The starting design is an 80-residue helical minibinder against a Flavobacterium plasmid stabilization protein. Its opening loop lies along a target strand, while its first two helices rest against the target's helices.

Target: MPLEKLLIKWSDEAIADLRSIYYNLLERNSEETSLKIRSEIFSAPKQIVFPEQFQIDEIYNKYRRVIIRNYKVLYTADDRTIKIATVINCYQDSSKK

Starting design: FKEMTPEQGREYFNAQRRVAHRAKALFEELAREEASGEEAERLAKRAFRHGLKRVVDLIERGASEEELKALVREILREVQ

In silico complex, binder last:
Amino acid sequence: MPLEKLLIKWSDEAIADLRSIYYNLLERNSEETSLKIRSEIFSAPKQIVFPEQFQIDEIYNKYRRVIIRNYKVLYTADDRTIKIATVINCYQDSSKK
Amino acid sequence: FKEMTPEQGREYFNAQRRVAHRAKALFEELAREEASGEEAERLAKRAFRHGLKRVVDLIERGASEEELKALVREILREVQ
């Protein structure tokens, strides 16, 4: 039987982050690898089945984080909804740009 | 915040893929003006990796074909 499912919503900033990550990946990787990694990041929030499941981020402490490869997916959540605020590439900038 | 179904996510990201393919095609076409065979392929790949972001940005702003080709030729010169 299906379990109740949290609704995943993406900010405009997080969507733009995914676009930028994809083009950056294409500069360094095959299209196949770039598509795979973007898909993994887009799918990562599906792991969240309870609001407090993942750690609060040490730097961006209003948000919890899911880590996938070298990326952080920063989010908030309540009983019904997961809100993806931004996606950060941990290798490029500790201050997020 | 917007809800994105798997289908909506795929379509949104496929548009980006189409832009990247158009950029790649321009690099390949214009590299063949400057080299042949395997040398042209290698030149196109170097230019793609060096300048892809600039070309995709220009495509997304609606630049003319003439503007896109001028930028690609500049990038080809930068990597030679």

Binding was never measured, so every structure and outcome here is a computed prediction. Each mutant carries substitutions in the binder and is compared with the parent sequence, the best design so far.

## Mutant 1

Problem: Phe48 and Leu52, in the binder's second helix, both rest on target Leu26. Is F48Y/L52Q predicted to bind better, worse or the same?

Solution: Worse. The binder has no reliable placement. Added polarity probably suits this hydrophobic patch poorly.

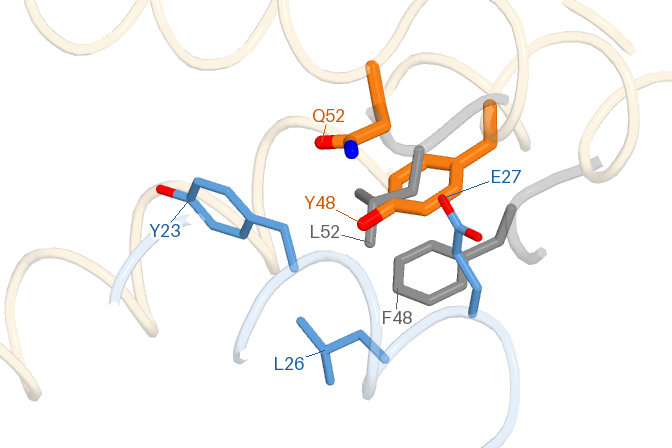
F48Y/L52Q beside target Tyr23, Leu26 and Glu27, with old side chains gray, new ones orange and target residues blue. Dashes in these pictures mark polar contacts in a single prediction; the text counts only contacts that most of the models share.

## Mutant 2

Problem: Binder Glu3 touches target Leu7, Val19 grazes target Tyr23, and Leu52 meets target Leu26. How would E3Q/V19E/L52Y affect predicted binding?

Solution: Very negatively, most likely. Docking becomes uncertain, perhaps from the new charge at 19 or the bulk at 52.

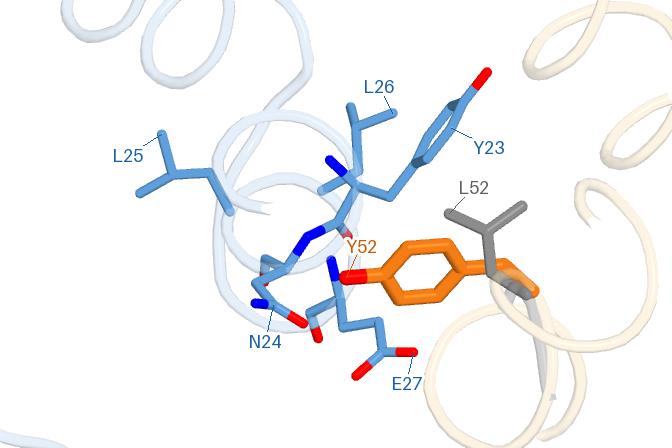
L52Y, overlaid on the parent's pose, near target Tyr23 through Glu27.

## Mutant 3

Problem: Binder Lys2 salt-bridges target Asp12, while Tyr12 and Lys53 hydrogen-bond to target Arg19 and Asn24, respectively. Would K2V/Y12F/K53L give a better binder?

Solution: No, an equivalent one is predicted, so the parent sequence stays. Those polar links disappear, but Val2 keeps the backbone bond to target Trp10, Phe12 still touches target Ile15, and Leu53 meets target Tyr23 and Glu27. The lost links may be dispensable, or offset by packing.

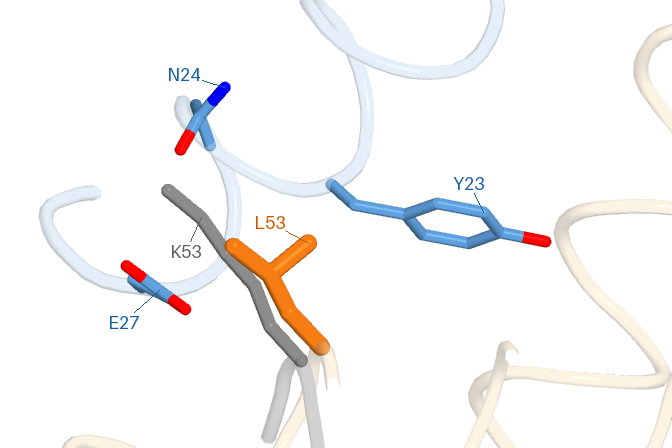
K53L beside target Tyr23, Asn24 and Glu27.

## Mutant 4

Problem: Binder Leu52 contacts target Leu26, and Glu60 hydrogen-bonds to target Tyr23. Is L52R/E60P expected to be better, worse or the same?

Solution: Far worse, with no dependable binding position. Arginine brings charge to a hydrophobic contact, and proline may disrupt the second helix.

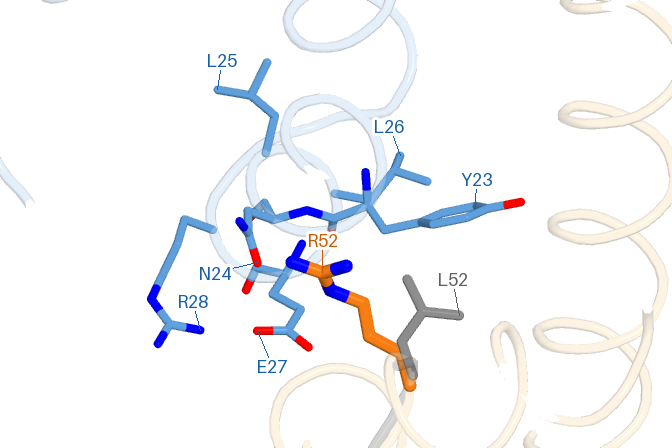
L52R, overlaid on the parent's pose, near target Tyr23 through Arg28.

## Mutant 5

Problem: Binder Glu3 and Phe48 lie against target Leu7 and Leu26, respectively, and Arg49 brushes target Glu27. What is the predicted impact of E3Q/F48Y/R49I?

Solution: Negative, most likely, and the interface is unresolved. F48Y recurs from mutant 1, casting suspicion on its hydroxyl without isolating it.

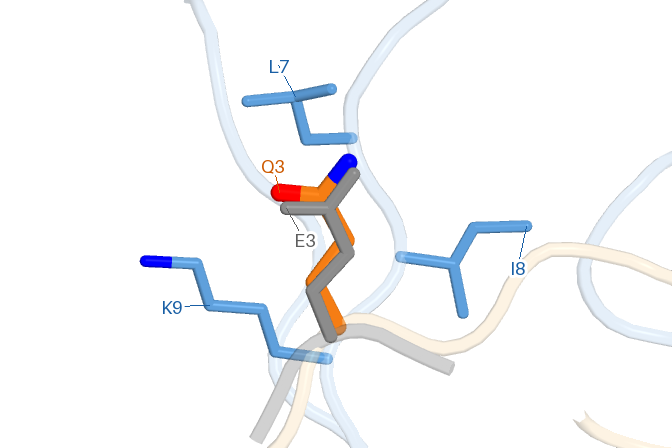
E3Q beside target Leu7, Ile8 and Lys9.

## Mutant 6

Problem: Gln16, in the binder's first helix, touches target Arg19 and Tyr22 and hydrogen-bonds to target Arg38. Val56, in the second, contacts target Tyr23. Would Q16N/V56A give a better binder?

Solution: Yes, a better one is predicted, and it becomes the parent sequence. Both shorter side chains keep their contacts. Binder Lys53 trades its hydrogen bond to target Asn24 for a backbone bond with target Glu27 and contact with target Ser20, while Glu60 reaches target Arg19. Less bulk may let the helices settle closer.

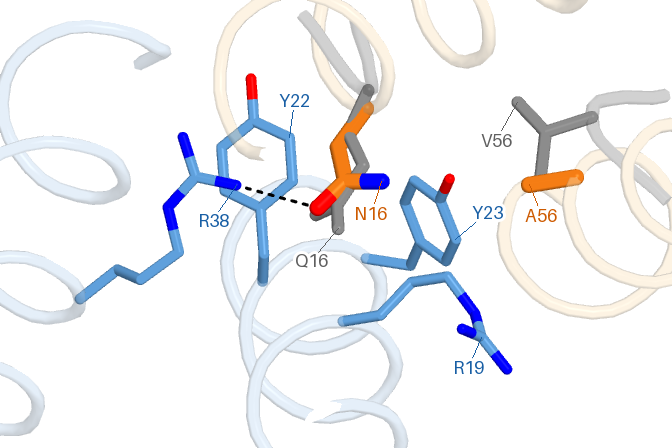
Q16N/V56A among target Arg19, Tyr22, Tyr23 and Arg38.

## Mutant 7

Problem: Binder Lys2 pairs with target Asp12, Met4 nestles against target Trp10, Ile15 and Phe42, and Lys53 lies along target Ser20, Tyr23 and Asn24. Is K2I/M4F/K53R better, worse or the same?

Solution: Worse, by prediction. Phe4 keeps methionine's partners, but Ile2 loses the salt bridge and Arg53 only hydrogen-bonds to target Ser20. Binder Phe1 also leaves target Ile84. These losses may outweigh a new salt bridge from Asp57 to target Arg19.

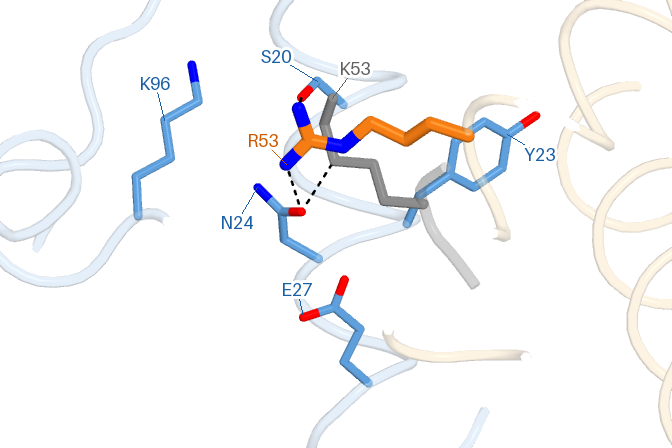
K53R near target Ser20, Tyr23, Asn24 and Glu27.

## Mutant 8

Problem: Binder Tyr12 contacts target Ile15 and Arg19, Phe13 sits against target Leu18, Arg38 and Phe42, and Ala56 meets target Tyr23. How would Y12K/F13V/A56M affect computed binding?

Solution: Very negatively, most likely. No clear arrangement emerges. Removing both rings may strip hydrophobic packing, and methionine may crowd target Tyr23.

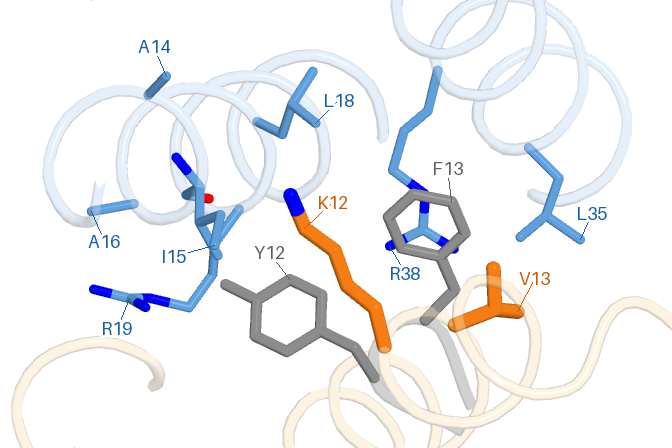
Y12K/F13V, overlaid on the parent's pose, near target Ile15, Leu18, Arg19 and Arg38.

## Mutant 9

Problem: Binder Lys2 contacts target Trp10, Asp12 and Ile15, while Tyr12 and Phe13 cover the patch just described. Would K2V/Y12F/F13L give a better binder?

Solution: Yes, the prediction improves, making this the parent sequence. Val2 keeps only the backbone bond to target Trp10, Phe12 grazes target Arg38, and Leu13 touches target Leu35 and Arg38. These sparser contacts do not explain the gain. Mutant 3 hints that F13L matters, but other positions differ too.

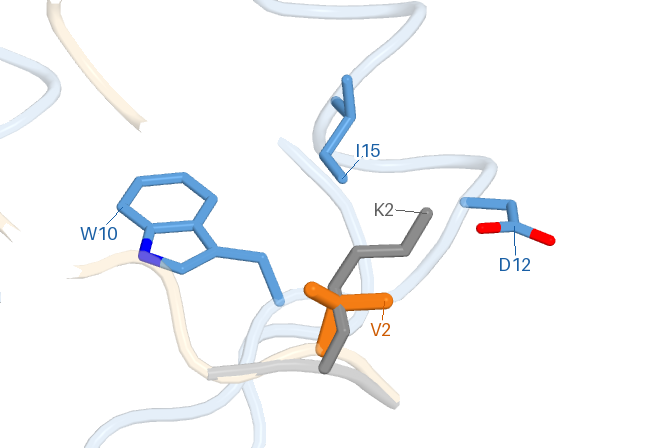
K2V beside target Trp10, Asp12 and Ile15.

## Mutant 10

Problem: Binder Arg17 salt-bridges target Glu31 and touches target Tyr22 and Leu35. Lys53 contacts target Ser20, Tyr23 and Glu27, while Leu76, in the third helix, has no lasting target contact. Is R17F/K53S/L76A predicted to be better, worse or the same?

Solution: Better, and it becomes the parent sequence. Phe17 lies against target Glu31 and Leu35, and Ser53 hydrogen-bonds to target Asn24 and Glu27. Binder Phe12 gains target Arg19, and Leu13 shifts from target Leu35 to Phe42. Ring packing and serine's short polar reach may both help, though no substitution is isolated.

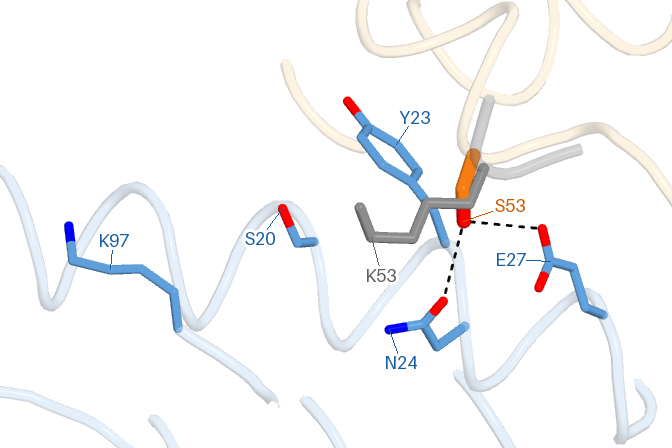
K53S near target Ser20, Tyr23, Asn24 and Glu27.

## Mutant 11

Problem: Binder Asn14 and Arg61 make no consistent target contact. What is the expected impact of N14D/R61Q?

Solution: Negative, most likely. Neither new residue engages the target, yet binder Phe17 loses target Glu31, and Arg49 loses its bond to target Glu27's backbone. The cause may be indirect, perhaps the more negative charge.

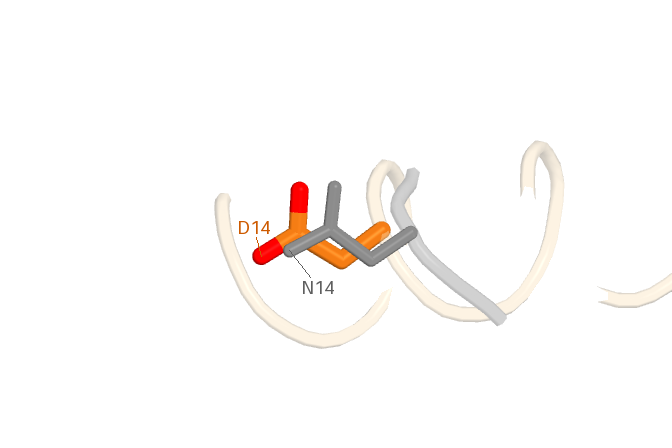
N14D, with no target residue near enough to draw.

## Mutant 12

Problem: Binder Gln8 and Leu26 lack steady target contacts, and Asp57 skims target Ser20 and Tyr23. Would Q8R/L26I/D57T give a better binder?

Solution: No, a far worse one is predicted, with uncertain placement. Such faint contacts do not explain the drop.

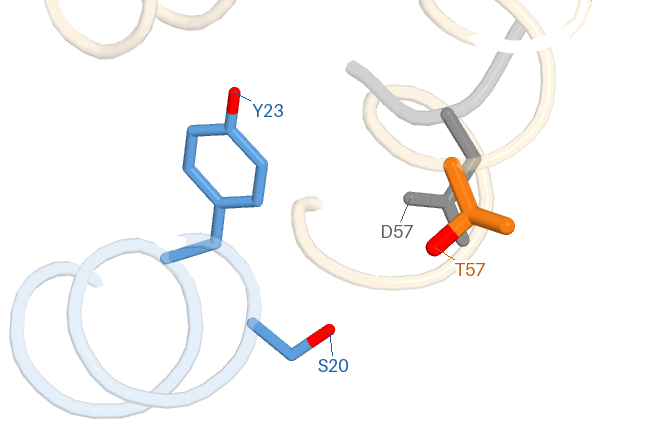
D57T beside target Ser20 and Tyr23.

## Mutant 13

Problem: Binder Val2 bonds to target Trp10's backbone. Asn16 hydrogen-bonds to target Arg19, Tyr23 and Arg38, and Ser53 to target Asn24 and Glu27. Is V2I/N16D/S53R modelled as better, worse or the same?

Solution: Far worse, without a trustworthy complex. Aspartate lacks asparagine's side-chain hydrogen-bond donor, and arginine may overfill serine's site.

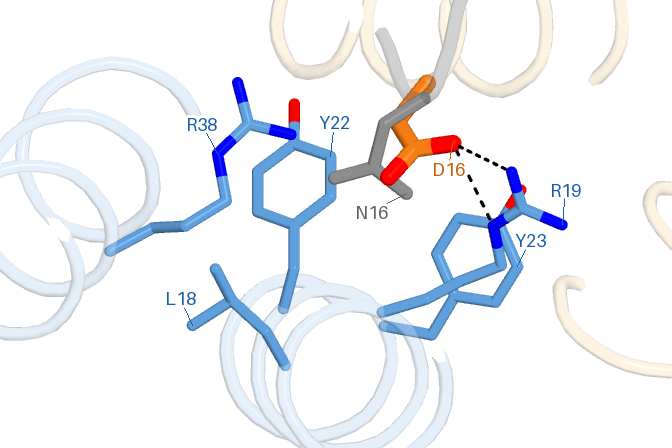
N16D among target Arg19, Tyr22, Tyr23 and Arg38.

## Mutant 14

Problem: Binder Phe1 lies across target Lys9, Trp10, Ser11, Lys83 and Ile84. Phe17 meets target Glu31 and Leu35, and Leu52 meets target Tyr23, Leu26 and Glu27. How would F1M/F17W/L52K affect predicted binding?

Solution: Very negatively, most likely. The binder finds no definite position. Losing a ring, enlarging another or burying a charge could each spoil the packing.

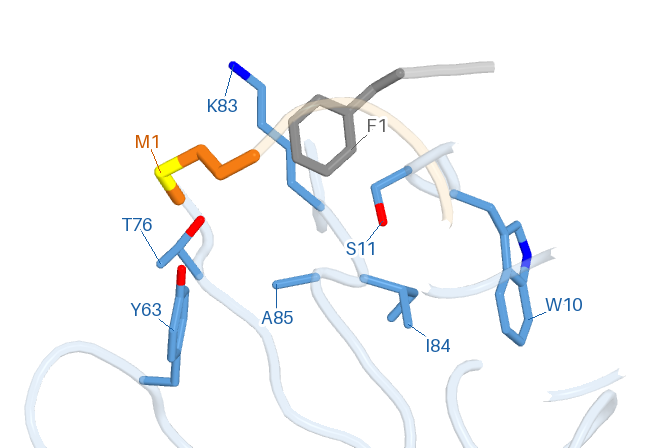
F1M, overlaid on the parent's pose, near target Trp10, Ser11, Lys83 and Ile84.

## Mutant 15

Problem: Binder Glu3 touches target Leu7, Phe17 covers target Glu31 and Leu35, and Ala20 abuts target Tyr23. Would E3N/F17I/A20R give a better binder?

Solution: No, a far worse one is expected, and its docking is unclear. Arginine may not fit alanine's space, and isoleucine may replace the ring poorly.

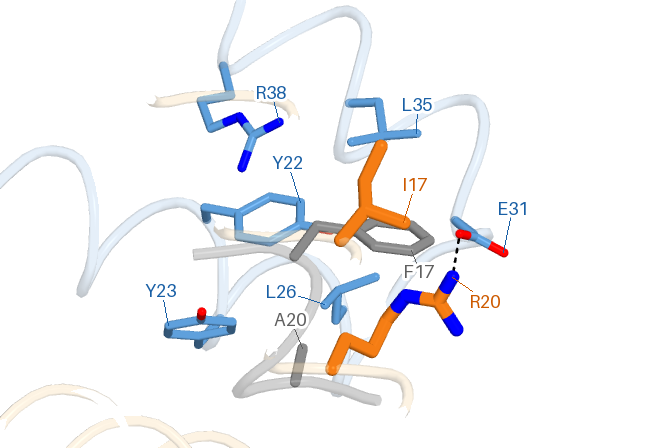
F17I/A20R near target Tyr22, Tyr23, Glu31 and Leu35.

## Mutant 16

Problem: Binder His21 hydrogen-bonds to target Glu31. Ala56 rests on target Tyr23, which Asp57 grazes. Is H21Y/A56Y/D57V predicted to be better, worse or the same?

Solution: Far worse, leaving the interface undefined. As in mutant 8, bulk at 56 may clash with target Tyr23.

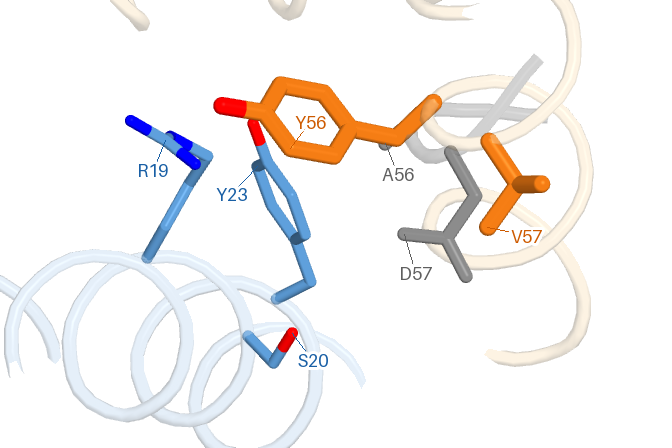
A56Y/D57V, overlaid on the parent's pose, near target Arg19, Ser20 and Tyr23.

## Mutant 17

Problem: Binder Leu26 and Lys45, in the first and second helices, have no persistent target partners. What is the computed impact of L26I/K45E?

Solution: Strongly negative, most likely. Neither gains a partner, but binder Asn16 loses its bond to target Arg19's backbone, and Ser53 its bond to target Asn24. L26I, shared with mutant 12, may disturb the binder's fold, though the charge reversal could also matter.

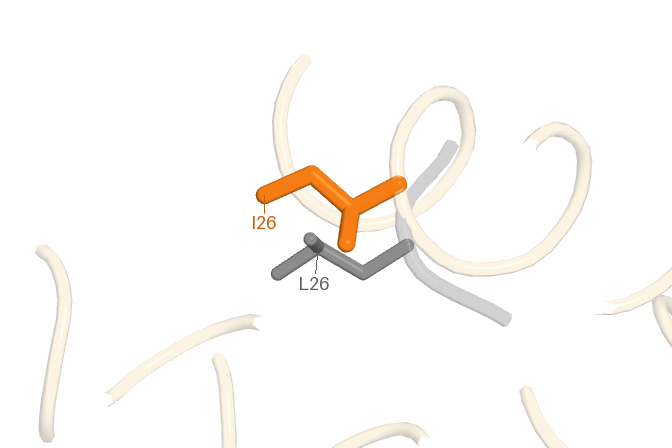
L26I, with no target residue near enough to draw.

## Mutant 18

Problem: Binder Ala20 touches target Tyr23, His21 bonds to target Glu31, and Arg49 bonds to target Glu27's backbone. Would A20D/H21S/R49E give a better binder?

Solution: No, a far worse one is predicted, with no convincing fit. The new acidic side chains may be repelled by the target's glutamates.

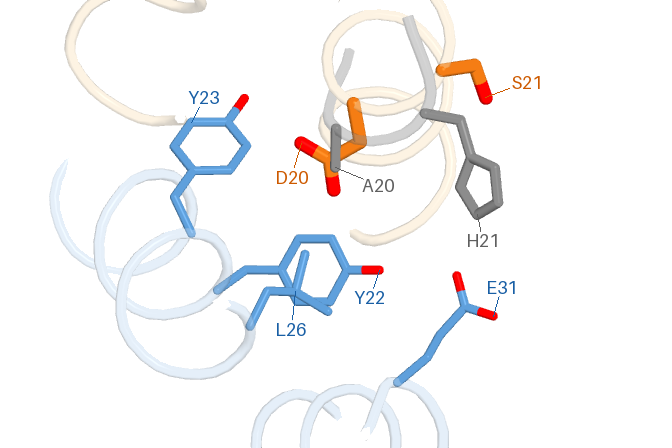
A20D/H21S, overlaid on the parent's pose, near target Tyr22, Tyr23, Leu26 and Glu31.

## What the target wants

Mutant 10 is the best design overall, carrying K2V/Y12F/F13L/Q16N/R17F/K53S/V56A/L76A. It is predicted to bind far better than the start, through a confidently modelled interface.

Final design: FVEMTPEQGREFLNANFRVAHRAKALFEELAREEASGEEAERLAKRAFRHGLSRVADLIERGASEEELKALVREIAREVQ

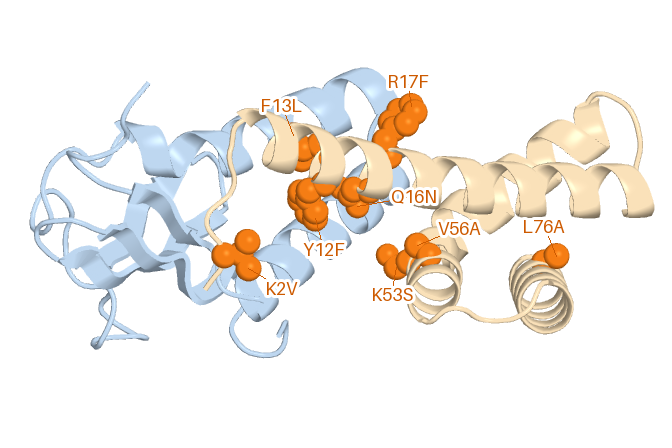
The final complex, with the target pale blue, the binder pale orange and side chains changed from the start as orange spheres.

Substitutions always came in groups, so individual preferences are inferences. In the binder's loop, the predictions favor Phe1 and Met4 packed around target Trp10, with position 2 bonding through its backbone. In the first helix, they favor hydrophobic Phe12, Leu13 and Phe17 alongside hydrogen-bonding Asn16 and His21. In the second, they favor nonpolar Phe48 and Leu52 over target Leu26, and small, polar Ser53 beside target Asn24 and Glu27.

They disfavor bulk at binder positions 20 and 56, where alanines meet target Tyr23, as well as polar residues at 52, arginine at 53 and added negative charge. Even positions without steady target contacts deserve caution, since changing them can weaken predicted binding.